The site on YwiB, a beta-barrel protein from Bacillaceae, poses a problem of mixed chemistry. Its strands and loops present aromatic and aliphatic side chains among many glutamates and several arginines, so a binder has to cover greasy surface while accommodating charges of both signs. Here a nanobody is varied one mutant at a time, each built on the best design so far. All structures and binding effects described come from computation, not from measurement.

Target sequence: MNETNGIPVRLRQVAVIRDGAHEETIALELDGIYYIKGETMYLRFAEENELGRVNNVVKIAPDEVTVLRSGAVEMRQTFRCQQEMPGHYKTMFGRWSLATKTDVIEFRYDERRKQGQLFLSYELMLEHERSGRRTLTLTFKGV

Starting nanobody: QVQLQESGGGLVQAGGSLRLSCAASGNIFRFSINGWYRQAPGKEREFVAAILPKGRTYYADSVKGRFTISRDNAKNTVYLQMNSLKPEDTAVYYCASILPIYWGQGTQVTVSS

A model of the two together, with the target as the first chain:
Amino acid sequence: MNETNGIPVRLRQVAVIRDGAHEETIALELDGIYYIKGETMYLRFAEENELGRVNNVVKIAPDEVTVLRSGAVEMRQTFRCQQEMPGHYKTMFGRWSLATKTDVIEFRYDERRKQGQLFLSYELMLEHERSGRRTLTLTFKGV
Amino acid sequence: QVQLQESGGGLVQAGGSLRLSCAASGNIFRFSINGWYRQAPGKEREFVAAILPKGRTYYADSVKGRFTISRDNAKNTVYLQMNSLKPEDTAVYYCASILPIYWGQGTQVTVSS
Repeated sequence: MNETNGIPVRLRQVAVIRDGAHEETIALELDGIYYIKGETMYLRFAEENELGRVNNVVKIAPDEVTVLRSGAVEMRQTFRCQQEMPGHYKTMFGRWSLATKTDVIEFRYDERRKQGQLFLSYELMLEHERSGRRTLTLTFKGV
Repeated sequence: QVQLQESGGGLVQAGGSLRLSCAASGNIFRFSINGWYRQAPGKEREFVAAILPKGRTYYADSVKGRFTISRDNAKNTVYLQMNSLKPEDTAVYYCASILPIYWGQGTQVTVSS
């Protein structure tokens, strides 16, 4: 049983949102745990936002990435290249339909350095409307 | 890191109008769902209005036809024009963005009869 043998990591999450010439970058640094279960890799971490504490699970499988959030935010986003995947976003004030149309999924992990990076590039749909191109970079390093 | 700041609240007589503003310190409103929520004393916070990145709008039934949400992307500001105000509209009004999530501290609106 290796579920208790996860590696403590320091994470940096950088999200970039673009629409034409307009861009916004959002960066967070967090502590979390990285572990592997079969061929699937997991990152777990908690964040605080203005609605409260949000627990995150990032599940990285060979052909699919899933981001699950629970707590102050309930969210499911699924990423598969060249497929529009449905999702949802819910808070105490309502829920919204999401969809992701993913162009790039890239994950690498250096076991010697205990460092990894997940990169996603996608279009986000909010209530069936385009809201811009987004990239998400998650880097992590064993501590 | 982005902060939202509401303004424009105050005391107004029934039938009157107010315009609320919500300014963001970062360039987020063109990318997100932006909305107004309100909380009356002793009640839960409730949805009022939302505007999507392409400009589609949604309203709570209780405010349709009286309130208008709008956005000025050049000023990074979202507005709520409130007309034909009723005492039942008395509440603290909160500006919010979704994806990413930010909330303001609220502005008081009081409608006297």

Numbering runs sequentially along each chain and follows no antibody scheme. Every change is in the nanobody.

## Mutant 1: Y102→K

Y102, in CDR3, only grazes the target's I26 and E50. Replacing it with lysine is predicted to be neutral. The lysine brushes E50 without forming a salt bridge, which suggests that a nearby opposite charge offers little unless the two actually pair. The starting design stays.

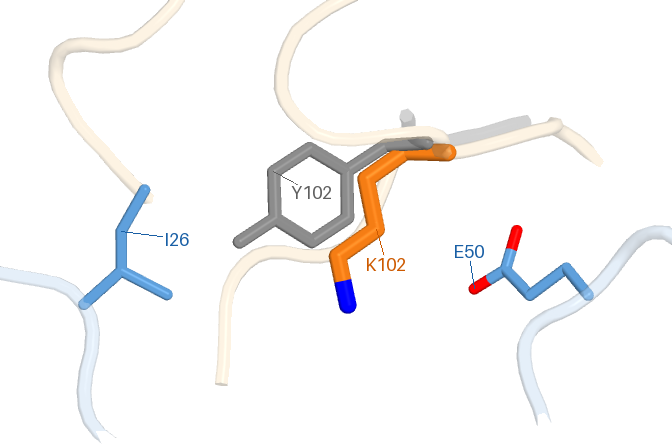
Y102→K beside target I26 and E50, with the old side chain gray, the new one orange and target residues blue. Each close-up shows one of several predicted models, with close polar atoms joined by dashes; only those that persist from model to model count as bonds in the text.

## Mutant 2: I33→L/N34→A/Y58→F

In CDR1, I33 lies against the target's W96 and L126, while N34 has no lasting contact. Y58, in CDR2, skims target W96 and E127.

The combination is predicted to improve binding and becomes the best design so far. L33 keeps the isoleucine's partners, A34 stays out of contact, and F58 now rests on W96. Nanobody L52 also reaches target L126. Better coverage of this hydrophobic patch is a plausible cause, though no single change can be credited.

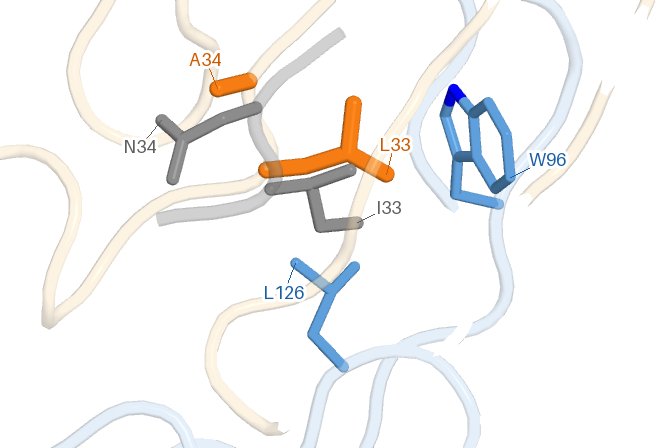
I33→L and N34→A, shown with target W96 and L126.

## Mutant 3: R30→K/P100→M/Y102→I

R30, in CDR1, lies against the target's H22 and hydrogen-bonds to it. In CDR3, P100 sits on target I17 and I26, and Y102 remains peripheral.

This mutant is predicted to impair binding severely and is discarded. K30 scarcely reaches H22, M100 keeps the proline's partners, and I102 only brushes I26. Nanobody L99 also loses its backbone hydrogen bond to target R134. Lysine may be a poor substitute for arginine's flat, hydrogen-bonding guanidinium, but the blame could be shared.

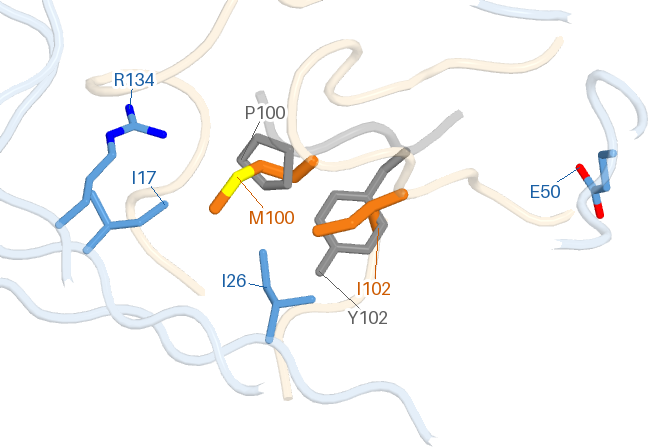
P100→M and Y102→I near target I17, I26, E50 and R134.

## Mutant 4: L52→V/K54→I/L99→T

In CDR2, L52 contacts the target's L126, E127 and E129, and K54 leans on E129. L99 touches target Y89 and L98, with its backbone bonded to R134.

The trio underperforms in silico and is dropped. V52 retains only a glancing contact with E129, where I54 also sits. T99 keeps Y89 and the backbone bond but trades L98 for L124. Shortening both leucines probably leaves the hydrophobic surface less well covered.

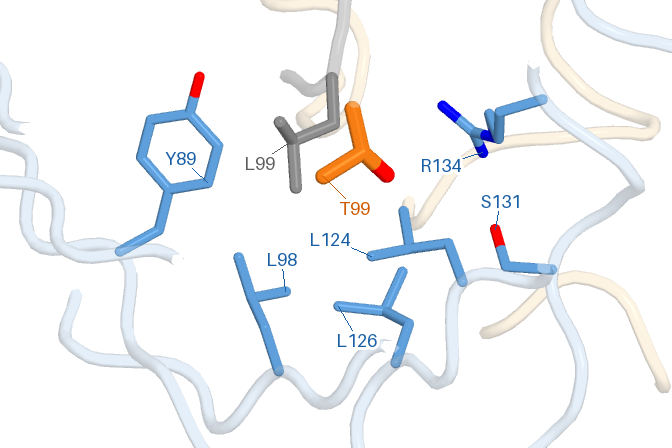
L99→T among target Y89, L98, L124, L126 and R134.

## Mutant 5: F31→D/L99→M/I101→A

F31, in CDR1, spreads over the target's I17 to D19 and H22 to E24, and its backbone bonds to S131 and R134. In CDR3, L99 touches target Y89 and L98, and I101 touches L51 and Y89.

Together the changes are predicted to leave binding about the same, so none is kept. D31 preserves the backbone bonds but sits near the like-charged D19. M99 exchanges L98 for L124, and A101 hardly reaches Y89. New contacts from nanobody N27, I28 and R30 may compensate, or the lost packing may be worth less than it looks.

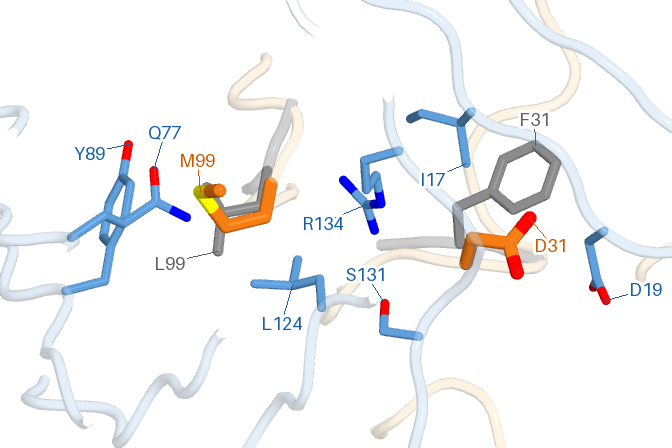
F31→D and L99→M with target I17, D19, Y89, L124, S131 and R134.

## Mutant 6: K54→H/L99→M/P100→L

K54 rests on the target's E129, L99 on Y89 and L98, and P100 on I17 and I26. These replacements are predicted to destabilize the complex and are not retained.

H54 adds a hydrogen bond to the backbone of target R130, and M99 adds L126. However, L100 misses I17, and the backbone bond from position 99 to R134 disappears. That bond survived the same methionine in mutant 5, so leucine at 100 may be shifting the loop.

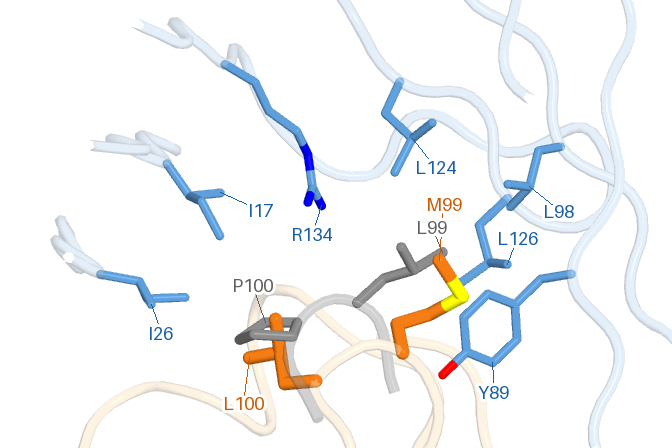
L99→M and P100→L facing target I17, I26, Y89, L98, L126 and R134.

## Mutant 7: G26→S/R56→Q/F58→T

G26, in CDR1, is at the edge of the target's E24. In CDR2, R56 hydrogen-bonds to the backbone of target E127, and F58 lies on W96.

The set is predicted to diminish binding and is abandoned. S26 gains a hydrogen bond to E24, but Q56 only skims E127 and E129, and both T58 and nanobody A50 lose W96. Giving up a cation beside glutamates and a ring beside tryptophan likely outweighs the new bond.

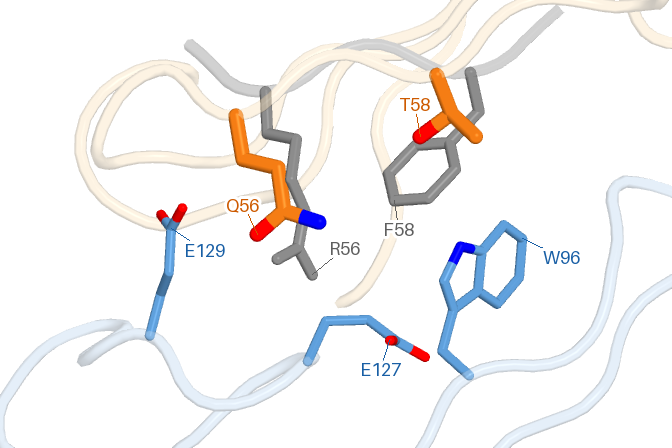
R56→Q and F58→T opposite target W96, E127 and E129.

## Mutant 8: F31→V/K54→G

F31 covers the target's strands around D19 and H22, while K54 contacts E129. Shrinking both is predicted to have little effect, and mutant 2 remains the best design so far.

V31 touches target I17, D19, S131 and G132 and keeps the backbone bonds to S131 and R134. G54 bonds to E129 through its own backbone. Neither large side chain appears essential, perhaps because main-chain contacts remain available.

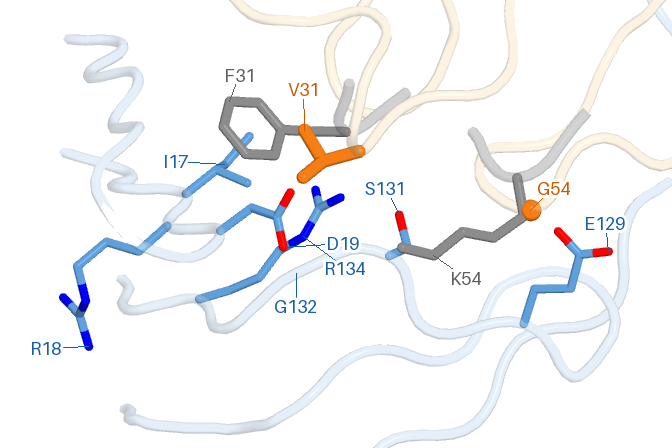
F31→V and K54→G with target I17, D19, E129, S131, G132 and R134.

## Mutant 9: F29→L/I101→E

F29, in CDR1, has no persistent contact with the target, whereas I101 sits against its L51 and Y89. The pair is predicted to be beneficial and takes over as the best design so far.

L29 still makes no steady contact. E101 forms a salt bridge with target R69 and hydrogen-bonds to Y89 while lying against it. A carboxylate can satisfy polar groups that isoleucine cannot, making it the likelier contributor, although this mutant does not separate the changes.

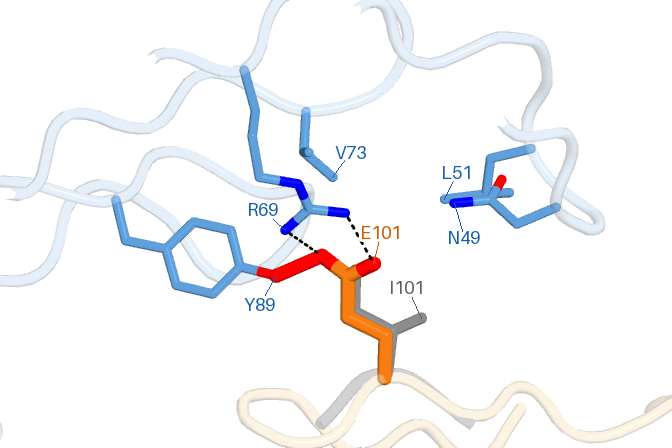
I101→E among target N49, L51, R69, V73 and Y89.

## Mutant 10: K54→N/E101→L

K54 now lies against the target's like-charged R130, and E101 engages R69 and Y89. Binding is predicted to be impaired by these changes, so both are set aside.

N54 moves to E129, and L101 settles on L51 and V73. Any relief of repulsion at 54 apparently fails to repay the lost polar bonds at 101.

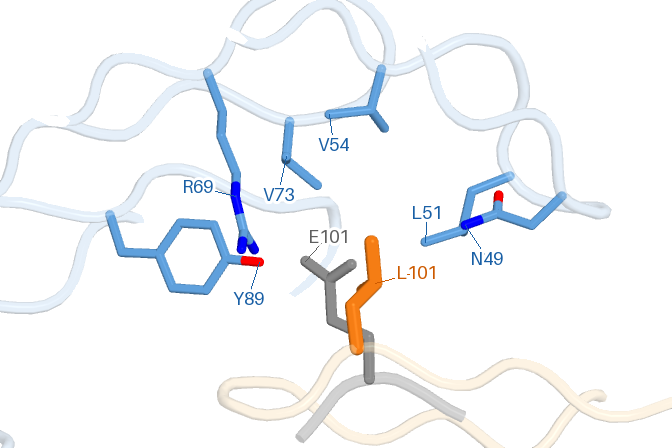
E101→L with target N49, L51, R69, V73 and Y89.

## Mutant 11: F31→L/L52→V/P100→I

F31 contacts the target's I17, D19 and H22 to E24. L52 touches target L126 and E129, and P100 touches I17 and I26.

Modelling finds this mutant deleterious, and it goes no further. L31 and I100 keep their predecessors' partners, but V52 loses E129. As in mutants 3 and 6, a larger hydrophobic residue at 100 coincides with losing the backbone bond from 99 to target R134. Either this or the shorter valine could be responsible.

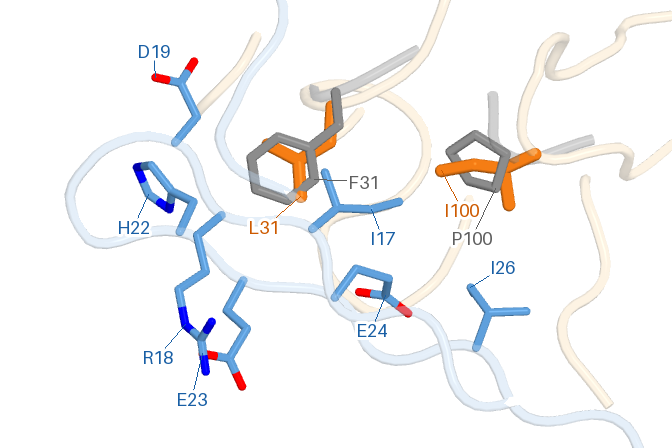
F31→L and P100→I beside target I17, D19, H22, E23, E24 and I26.

## Mutant 12: N27→L/R30→T/L33→N

All three positions are in CDR1. N27 hydrogen-bonds to the target's E23 backbone and, through its own backbone, to E24. R30 lies on target H22, and L33 on F93, W96 and L126.

The complex is predicted to be strongly destabilized, and the changes are rejected. L27 merely rests on E24, and T30 loses contact. N33 keeps L126 and bonds to S131 but leaves both aromatics. Removing hydrogen bonds from a polar strand while putting an amide into a greasy patch plausibly costs twice.

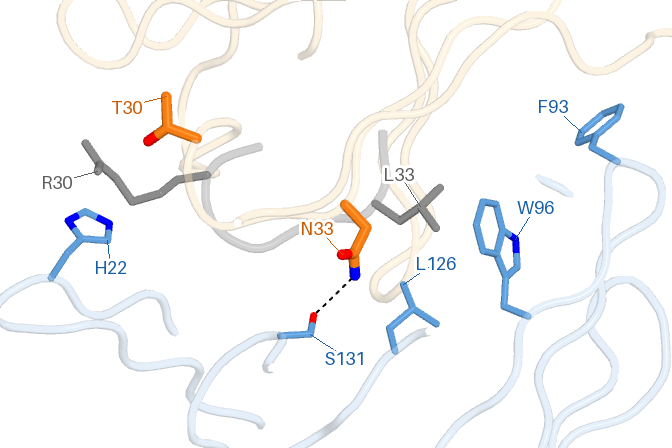
L33→N and R30→T with target H22, F93, W96, L126 and S131.

## Mutant 13: G26→A

G26 makes only marginal contact with the target's E24. Alanine is predicted to be neutral and is not adopted. Its contact is equally marginal, so the added methyl group seems to have little to do.

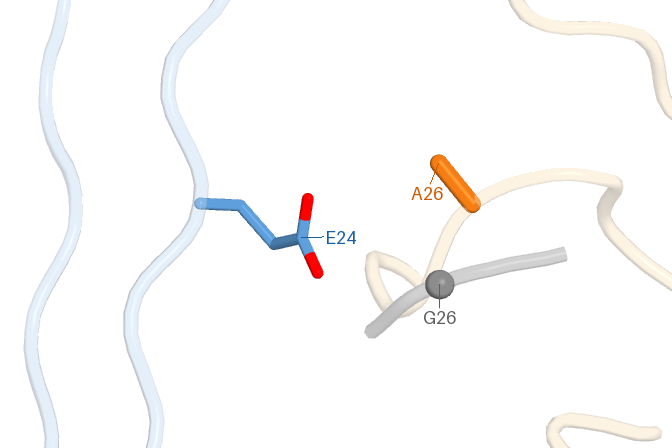
G26→A next to target E24.

## Mutant 14: E101→Y

E101 holds its salt bridge to the target's R69 and hydrogen bond to Y89. Tyrosine underperforms in silico, so the glutamate stays.

Like leucine before it, Y101 contacts L51 and V73 and makes neither polar bond. Because this change stands alone, it gives direct support for glutamate's value here.

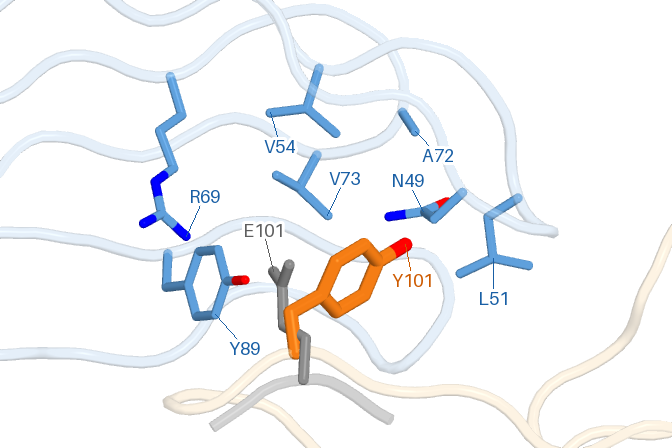
E101→Y surrounded by target N49, L51, R69, V73 and Y89.

## Mutant 15: P100→E

P100 rests on the target's I17 and I26. Glutamate is predicted to boost binding, making this the best design so far.

E100 gives up that packing for a salt bridge with target R134, and framework R45 also pairs with target E50. The earlier replacements at 100 were all hydrophobic, so the benefit probably comes from charge pairing rather than from removing proline.

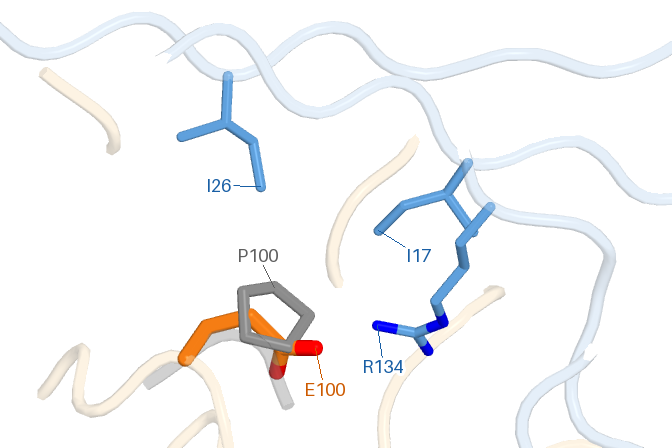
P100→E with target I17, I26 and R134.

## Mutant 16: F31→V

F31 spans the target's I17 to D19 and H22 to E24. Valine alone is predicted to leave binding essentially unchanged, and phenylalanine is retained.

V31 keeps I17, D19 and H22, while nanobody N27 settles against H22 and E23. As in mutants 5 and 8, the ring's broad footprint appears dispensable.

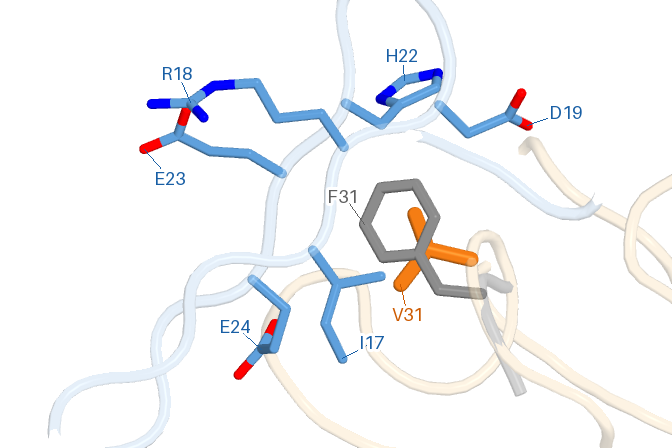
F31→V against target I17, R18, D19, H22, E23 and E24.

## What the target asks of a binder

The best design overall is mutant 15, carrying F29→L/I33→L/N34→A/Y58→F/P100→E/I101→E. It is predicted to bind far better than the start, with a confidently modelled interface.

Final nanobody: QVQLQESGGGLVQAGGSLRLSCAASGNILRFSLAGWYRQAPGKEREFVAAILPKGRTFYADSVKGRFTISRDNAKNTVYLQMNSLKPEDTAVYYCASILEEYWGQGTQVTVSS

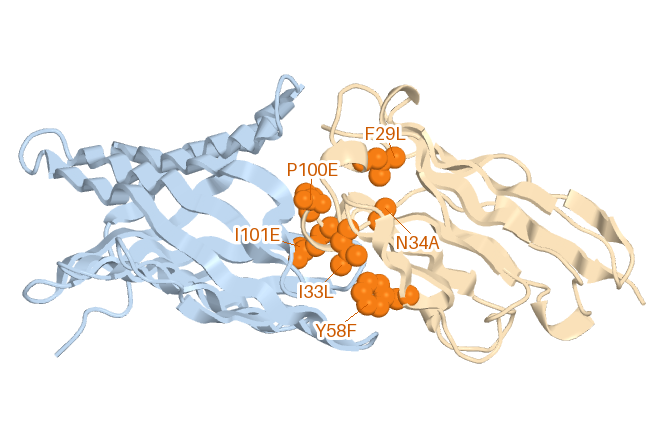
The final complex, with the target pale blue, the nanobody pale orange and side chains that differ from the start as orange spheres.

The predictions favor glutamates at nanobody positions 100 and 101, paired with the target's R134 and with its R69 and Y89, respectively. These have the clearest support, since each was tested by a single change.

They also favor hydrophobic cover: L33, L52 and F58 over the target's W96 and L126, and L99 against its Y89 and L98. Framework Y37, R45 and W103 enclose target F93 but were never varied. Around the edge, the favored designs keep N27 bonded to target E23 and E24, R30 on H22, and R56 beside E127 and E129. Evidence for these preferences comes from combined changes and is less certain.

Nanobody positions 26, 31, 54 and 102 look tolerant of at least some substitutions. The predictions argue against bulky hydrophobic residues at 100 or 101 and, more tentatively, against shortening L52, replacing R30 or R56, or placing small polar side chains against the target's W96.